# Editing a nanobody against a Paenibacillus DUF4037 protein

A largely helical surface that mixes exposed tryptophans, tyrosines and leucines with acidic and basic side chains poses an awkward problem. A binder has to cover the oily parts without stranding the charges beside them. That was the situation on this DUF4037 domain-containing protein from Paenibacillus, and the binder was a nanobody (VHH).

Target sequence: MDAIKGKYLDLQLTLDWMRHPLKRGDIIATSLHCATIVRELCQLSYLLDGKSYPHDKWLSAYLSTTRFGRLQEQRIRDYMRTIPNGEPITPHLELSEYPCYQQAWELIDQSIQFIREAYGNYPWLDEWYLYG

Starting nanobody: QVQLQESGGGLVQPGGSLRLSCAASGSDISLLIVGWYRQAPGKQREQVATIEGGGRTYYADSVKGRFTISRDNAKNTVYLQMNSLKPEDTAVYYCNALDYGGYGGADDSWGQGTQVTVSS

In silico complex, binder last:
Amino acid sequence: MDAIKGKYLDLQLTLDWMRHPLKRGDIIATSLHCATIVRELCQLSYLLDGKSYPHDKWLSAYLSTTRFGRLQEQRIRDYMRTIPNGEPITPHLELSEYPCYQQAWELIDQSIQFIREAYGNYPWLDEWYLYG
Amino acid sequence: QVQLQESGGGLVQPGGSLRLSCAASGSDISLLIVGWYRQAPGKQREQVATIEGGGRTYYADSVKGRFTISRDNAKNTVYLQMNSLKPEDTAVYYCNALDYGGYGGADDSWGQGTQVTVSS
């Protein structure tokens, strides 16, 4: 549970931190945060099965063998299409209007539902900002 | 450094309504995790409601359905609409802002508080 909680909090913090570069139109920093979210979602998939996750070079190779990865791997791959890759970011939109923010938010929501169903309801799922 | 100013407290009859405001300066409120906390005499401070950067909200069980937190980015202000007030809601209400800023843990800021008294 400690490893699951820790990675879940990392995801929430990474998404929260992404708001800053996203609102100022910083393509490089935003893309780095998006890539970190992909990495952390993949790592969390192994932890949710009670396993250690492999090094980054193998992280996707066995993702579909995990319960969460079987459910969400395609959505994680689709999320990667939203990562800024040199195109300008339109500033000053609401966060939900940026696909790279909104889809990450939705993937984290799926991880919340998975944890509740598999392990139970924990205060740090909703109140993550108190535990960070 | 973010600075927070609460307003809107007062005396109200049971069943009445109040709207608390938390005006922020020194930072963009849309970059903060903002919450309302309350402390009654002799009790520990408790979380009442929070709005996080993506717009997800949290409410304590004791206020669900009666209180609504909202954010107005143009005014750099967070509101707590309190309806169906009860004597048990009597407390000093504090605004708190968390700023994770990207480095080494959260910086938080507290307002000075506003008194809410629910009495017949």

All structures and binding changes here were computed, not measured. Numbering runs sequentially along each chain and follows no antibody scheme. A script chose the edits, applying each step to the current lead. The starting nanobody had no reliable predicted binding mode.

## Step 1: Y to F at position 100, G to E at position 102

Carrying these CDR3 edits, the nanobody was predicted to be a much stronger binder than the starting design, and it became the current lead. A defined complex emerged. Binder F100 nestled against target L13, W128 and Y129, with its backbone hydrogen-bonded to target W17, while binder E102 formed a salt bridge with target R24.

Dropping the hydroxyl plausibly suited an oily patch, and the new carboxylate supplied a partner for an arginine. This step could not divide the credit between them.

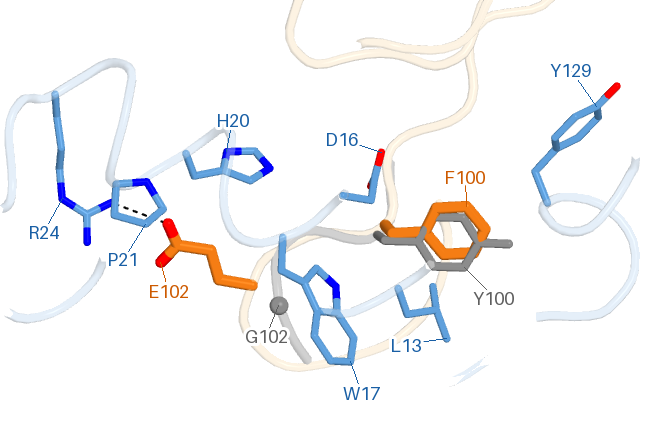
Y to F at 100 and G to E at 102 near target L13, W17, R24 and Y129, with old side chains gray, new ones orange and target residues blue. Here and below, any dashes link polar atoms that lie close in one sampled model; the text goes by what most predictions agree on, which may be fewer bonds.

## Step 2: F to I at position 100

This edit seemed to hurt predicted binding badly, and the lead kept F100. With isoleucine, the model could no longer place the nanobody reliably. Isoleucine is hydrophobic too, but it is shorter and branched, so it probably could not span target L13, W128 and Y129 as the flat ring had.

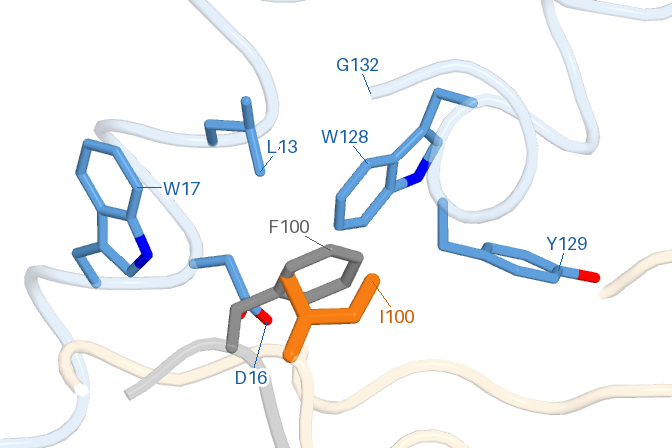
F to I at 100, with target L13, W17, W128 and Y129.

## Step 3: F to W at position 100

The computed verdict on tryptophan was strongly destabilizing for binding, and it was discarded. No dependable complex remained. Since this side chain is also aromatic, a ring alone was evidently not enough. The likeliest reading was that the space beside target L13, W128 and Y129 fitted a phenyl group better than the bulkier indole.

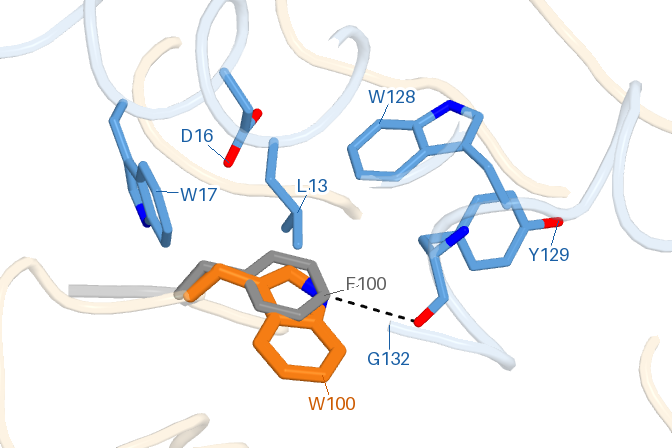
F to W at 100, with target L13, W17, W128 and Y129.

## Step 4: Y to K at position 58, L to F at position 98

This variant's modelled grip was far looser than before, so neither edit was kept. In the lead, binder Y58 in CDR2 had rested against target E127, and binder L98 in CDR3 against target Y129. Lysine near a glutamate and phenylalanine near a tyrosine both look reasonable on paper, yet the binding mode became uncertain. Either edit could have been responsible.

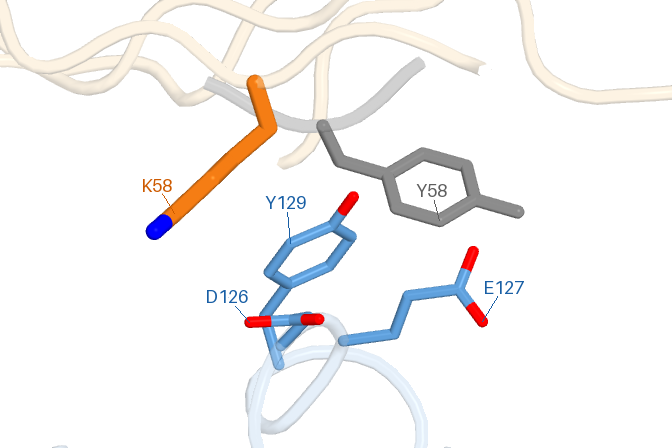
Y to K at 58, with target D126, E127 and Y129.

## Step 5: D to N at position 28, R to W at position 56

Together, these edits sharply hurt predicted binding and left no trustworthy pose, so the lead stood. Binder D28 in CDR1 had formed a salt bridge with target K23, which neutral asparagine cannot do. Binder R56 in CDR2 had lain against target W105 and hydrogen-bonded to its backbone, a dual role that a rigid indole might struggle to copy. The two effects were not separated.

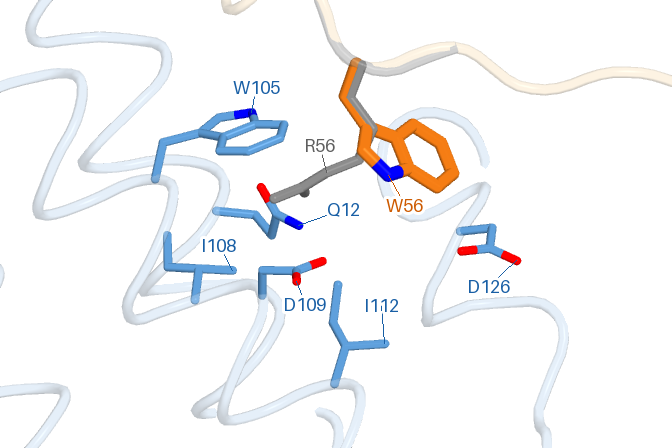
R to W at 56, overlaid on the earlier design's pose, with target W105, I108 and D109.

## Step 6: L to P at position 31, T to I at position 50

These edits greatly decreased the expected affinity and were dropped, with no convincing complex to inspect. Binder L31 in CDR1 had touched target R19, H20 and K23, and its backbone had hydrogen-bonded to R19. Proline restricts the backbone and lacks an amide hydrogen, so it may have distorted that loop. Equally, isoleucine may have crowded target Y129, which binder T50 in CDR2 had contacted.

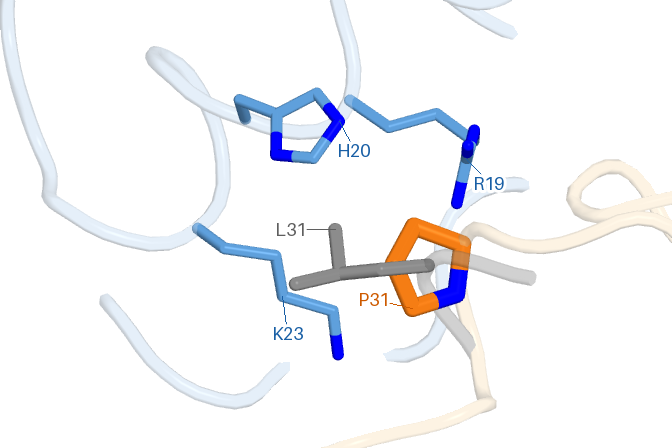
L to P at 31, overlaid on the earlier design's pose, with target R19, H20 and K23.

## Step 7: G to F at position 54

Carrying this edit, the nanobody was probably a far weaker binder in the model, and glycine stayed. Binder G54 in CDR2 had made a backbone hydrogen bond to target Y101, whereas the variant had no settled position. Glycine permits close approach and unusual backbone angles, and a large side chain could have cost either.

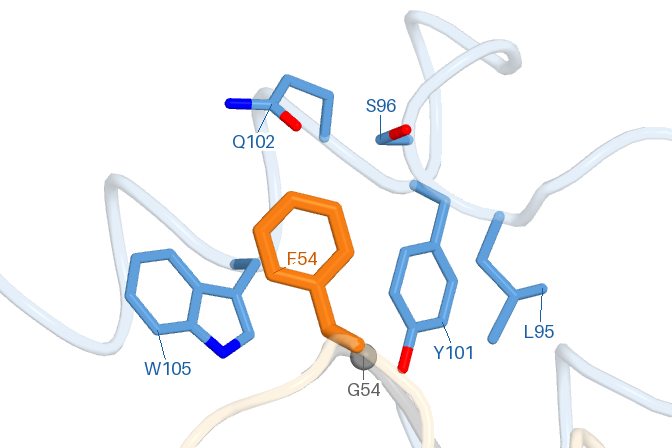
G to F at 54, with target L95, Y101 and W105.

## Step 8: G to K at position 54, Y to L at position 58

This pair seemed to hurt predicted binding severely and was not carried forward. The pose that had put binder G54 against target Y101 and binder Y58 against target E127 was no longer reliable. The result fitted a need for glycine at 54, although losing the ring at 58 could also have contributed.

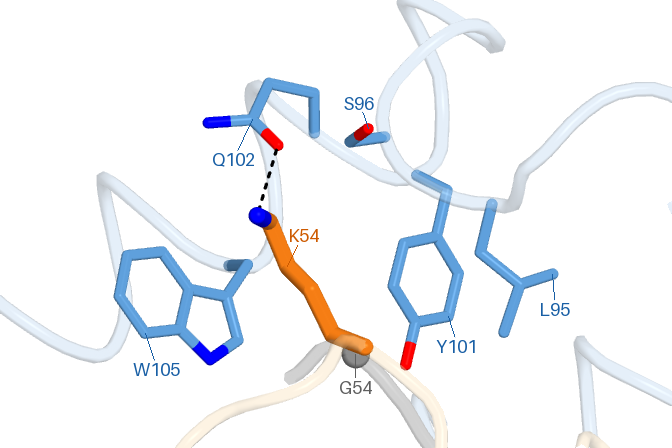
G to K at 54, with target L95, Y101 and W105.

## Step 9: E to V at position 102

Valine was computed to be strongly destabilizing for binding, so the lead retained E102. The variant lacked a credible pose, and valine could not replace the salt bridge to target R24. As a lone edit, it suggested that the glutamate from step 1 mattered in its own right, probably through its charge and reach.

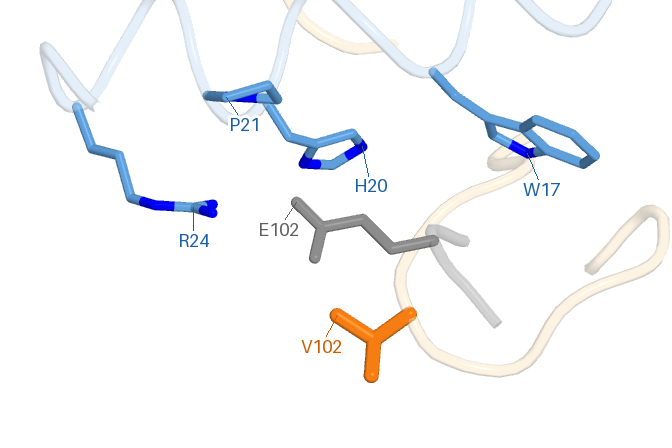
E to V at 102, with target H20, P21 and R24.

## Step 10: L to Q at position 31, G to S at position 53

This variant's modelled grip was tighter than before, and it became the current lead. Binder Q31 kept the backbone hydrogen bond to target R19 and added a side-chain one, in place of leucine's packing against target R19, H20 and K23. An amide may have suited that polar stretch better. Binder S53 in CDR2, like the glycine before it, only grazed target R19, L95 and Y101, though it now also approached target D16.

Elsewhere, binder D99 gained a salt bridge with target R19, binder E52 packed against target Y129, and binder Y58 reached target D126. The benefit could not be assigned to either edit alone.

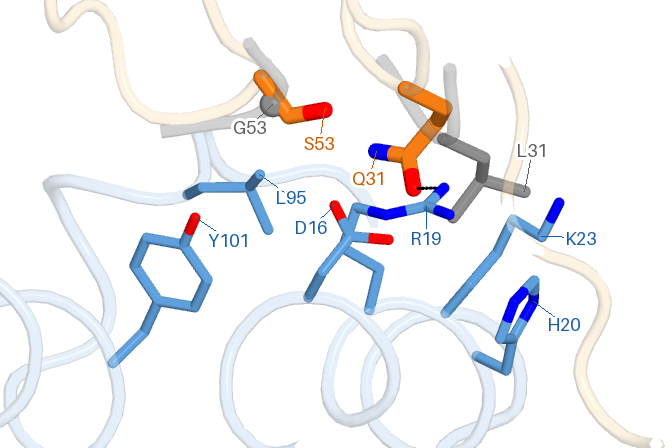
L to Q at 31 and G to S at 53, with target D16, R19, H20, K23 and Y101.

## Step 11: G to D at position 54

Aspartate hurt predicted binding badly and was rejected, leaving no well-defined complex. In this lead, binder G54 had only lightly brushed target L95, Y101 and W105. With a small acid now failing alongside a large aromatic, limited room or a glycine-specific backbone shape seemed a better explanation than any one side-chain chemistry.

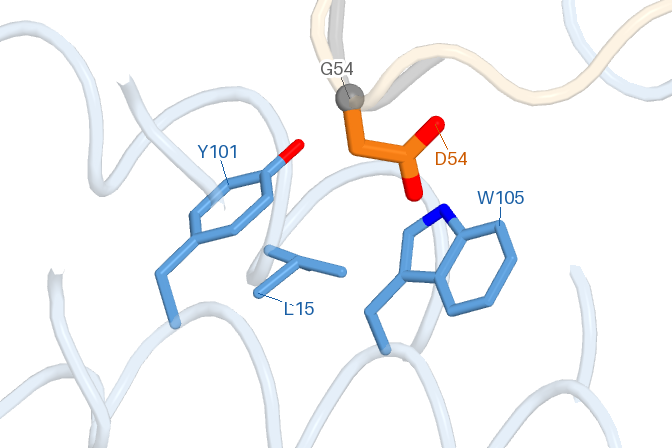
G to D at 54, overlaid on the earlier design's pose, with target Y101 and W105.

## Step 12: I to H at position 33, F to W at position 100

These edits greatly decreased the expected affinity, the pose became doubtful, and the lead was unchanged. Binder I33 in CDR1 and F100 had both leaned on target W128 and Y129, and the F100 backbone had by then bonded to target R19 and H20. A polar histidine may have weakened the oily cluster, but tryptophan had already failed alone in step 3, so little could be concluded about position 33.

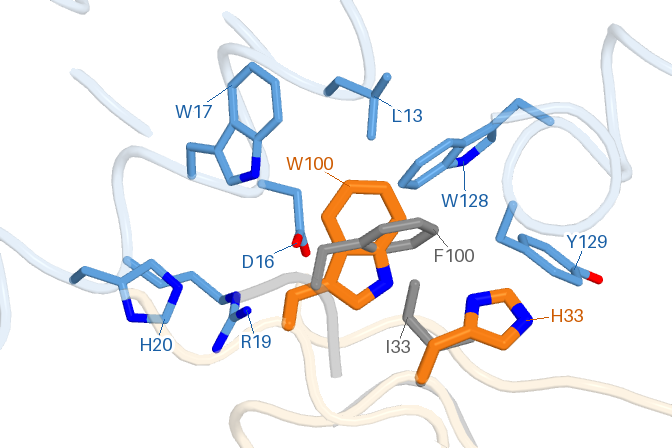
I to H at 33 and F to W at 100, overlaid on the earlier design's pose, with target L13, W128 and Y129.

## Step 13: E to T at position 52

Carrying this CDR2 edit, the nanobody was predicted to be a stronger binder, and it took over as the current lead. Binder E52 had hydrogen-bonded to target W128 and packed against both W128 and Y129, while T52 kept only the Y129 contact. Binder Y58 also lost touch with target D126.

In exchange, binder framework residue Q47 settled against target Y129, and binder S53 gained a hydrogen bond to target D16. A smaller, neutral side chain may have let the loop seat better on a surface already bearing several acids.

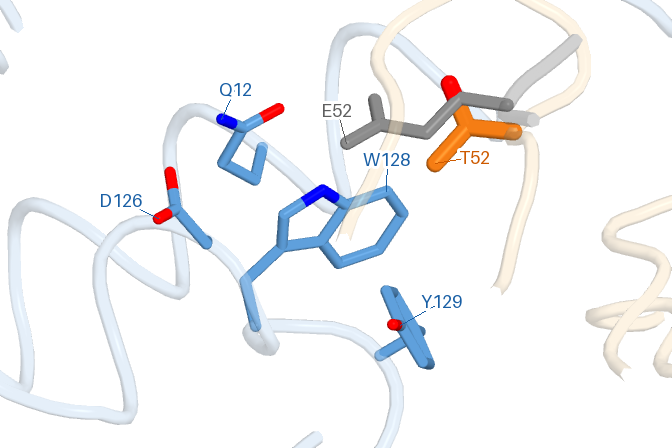
E to T at 52, with target D126, W128 and Y129.

## Step 14: Q to L at position 31, L to I at position 98

This pair seemed to hurt predicted binding, though less drastically than the earlier losses, and was not kept. Binder L31 recovered its packing against target R19, H20 and K23 but gave up the side-chain hydrogen bond to R19. Binder S30 gained a hydrogen bond to target K23, while the binder's F100 backbone lost its bonds to target R19 and H20.

Binder position 98 only skimmed target Y129 with either side chain. That made position 31 the likelier cause, without proving it.

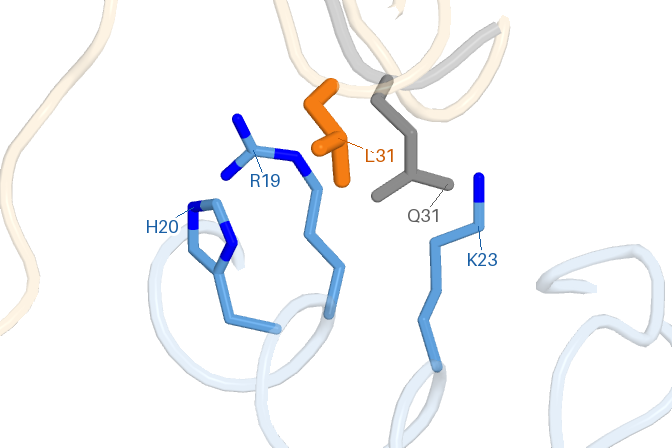
Q to L at 31, with target R19, H20 and K23.

## Step 15: G to L at position 101

This CDR3 edit was computed to be stabilizing for binding and was carried forward. Binder L101 kept glycine's backbone hydrogen bond to target W17, and neighbouring binder E102 gained a backbone bond to target H20. The leucine side chain showed no packing contact to explain the gain, so it may have helped by restricting the loop's flexibility.

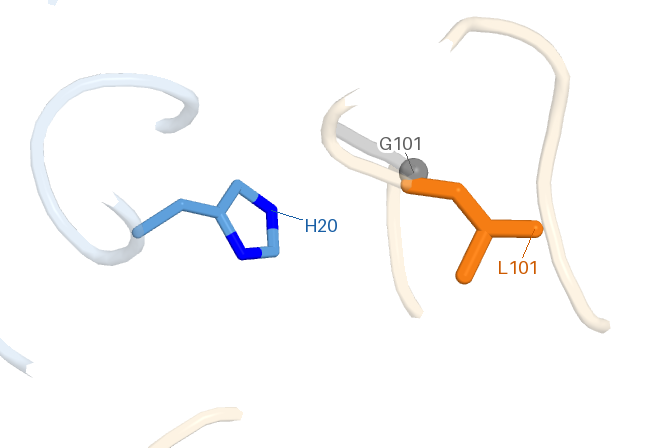
G to L at 101, with target H20.

## What this target wants from a binder

The best design was the lead after step 15, which carried Q31, T52, S53, F100, L101 and E102 as its edits. It was predicted to bind far better than the start, with a confidently modelled interface.

Final nanobody: QVQLQESGGGLVQPGGSLRLSCAASGSDISQLIVGWYRQAPGKQREQVATITSGGRTYYADSVKGRFTISRDNAKNTVYLQMNSLKPEDTAVYYCNALDFLEYGGADDSWGQGTQVTVSS

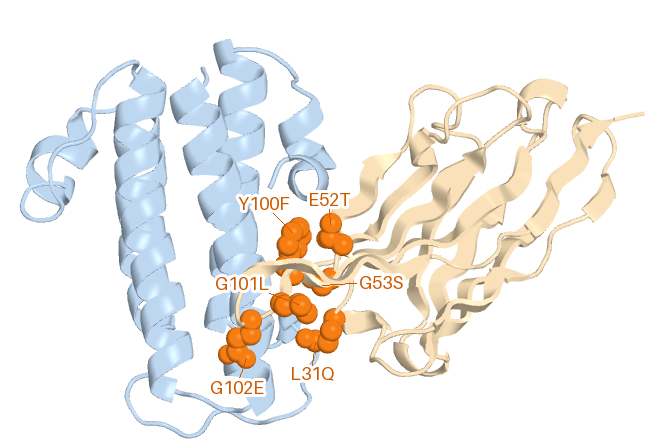
The whole final complex, with the target pale blue, the binder pale orange and side chains that differ from the start as orange spheres.

The predictions favored a snug hydrophobic centre, with binder F100 against target L13, W128 and Y129, and binder I33 sharing the last two. Binder Q47, T50 and T52 surrounded target Y129 with neutral polar side chains, and binder Y58 lay against target E127.

Around that centre, they favored matched charges and hydrogen bonds. Binder E102 paired with target R24, binder D99 and Q31 with target R19, binder R56 with target D109, and binder S53 with target D16. The CDR3 backbone at 100 to 102 bonded to target W17, R19 and H20, with leucine preferred over glycine at 101. Of these side chains, only F100, L101, E102 and T52 were tested by lone edits.

The clearest things to avoid, by these predictions, were replacing the binder's G54, swapping F100 for a smaller aliphatic or a larger aromatic, and trading the acid at 102 for a hydrophobe. Threonine was also preferred over glutamate at 52, even though it touched less of the target.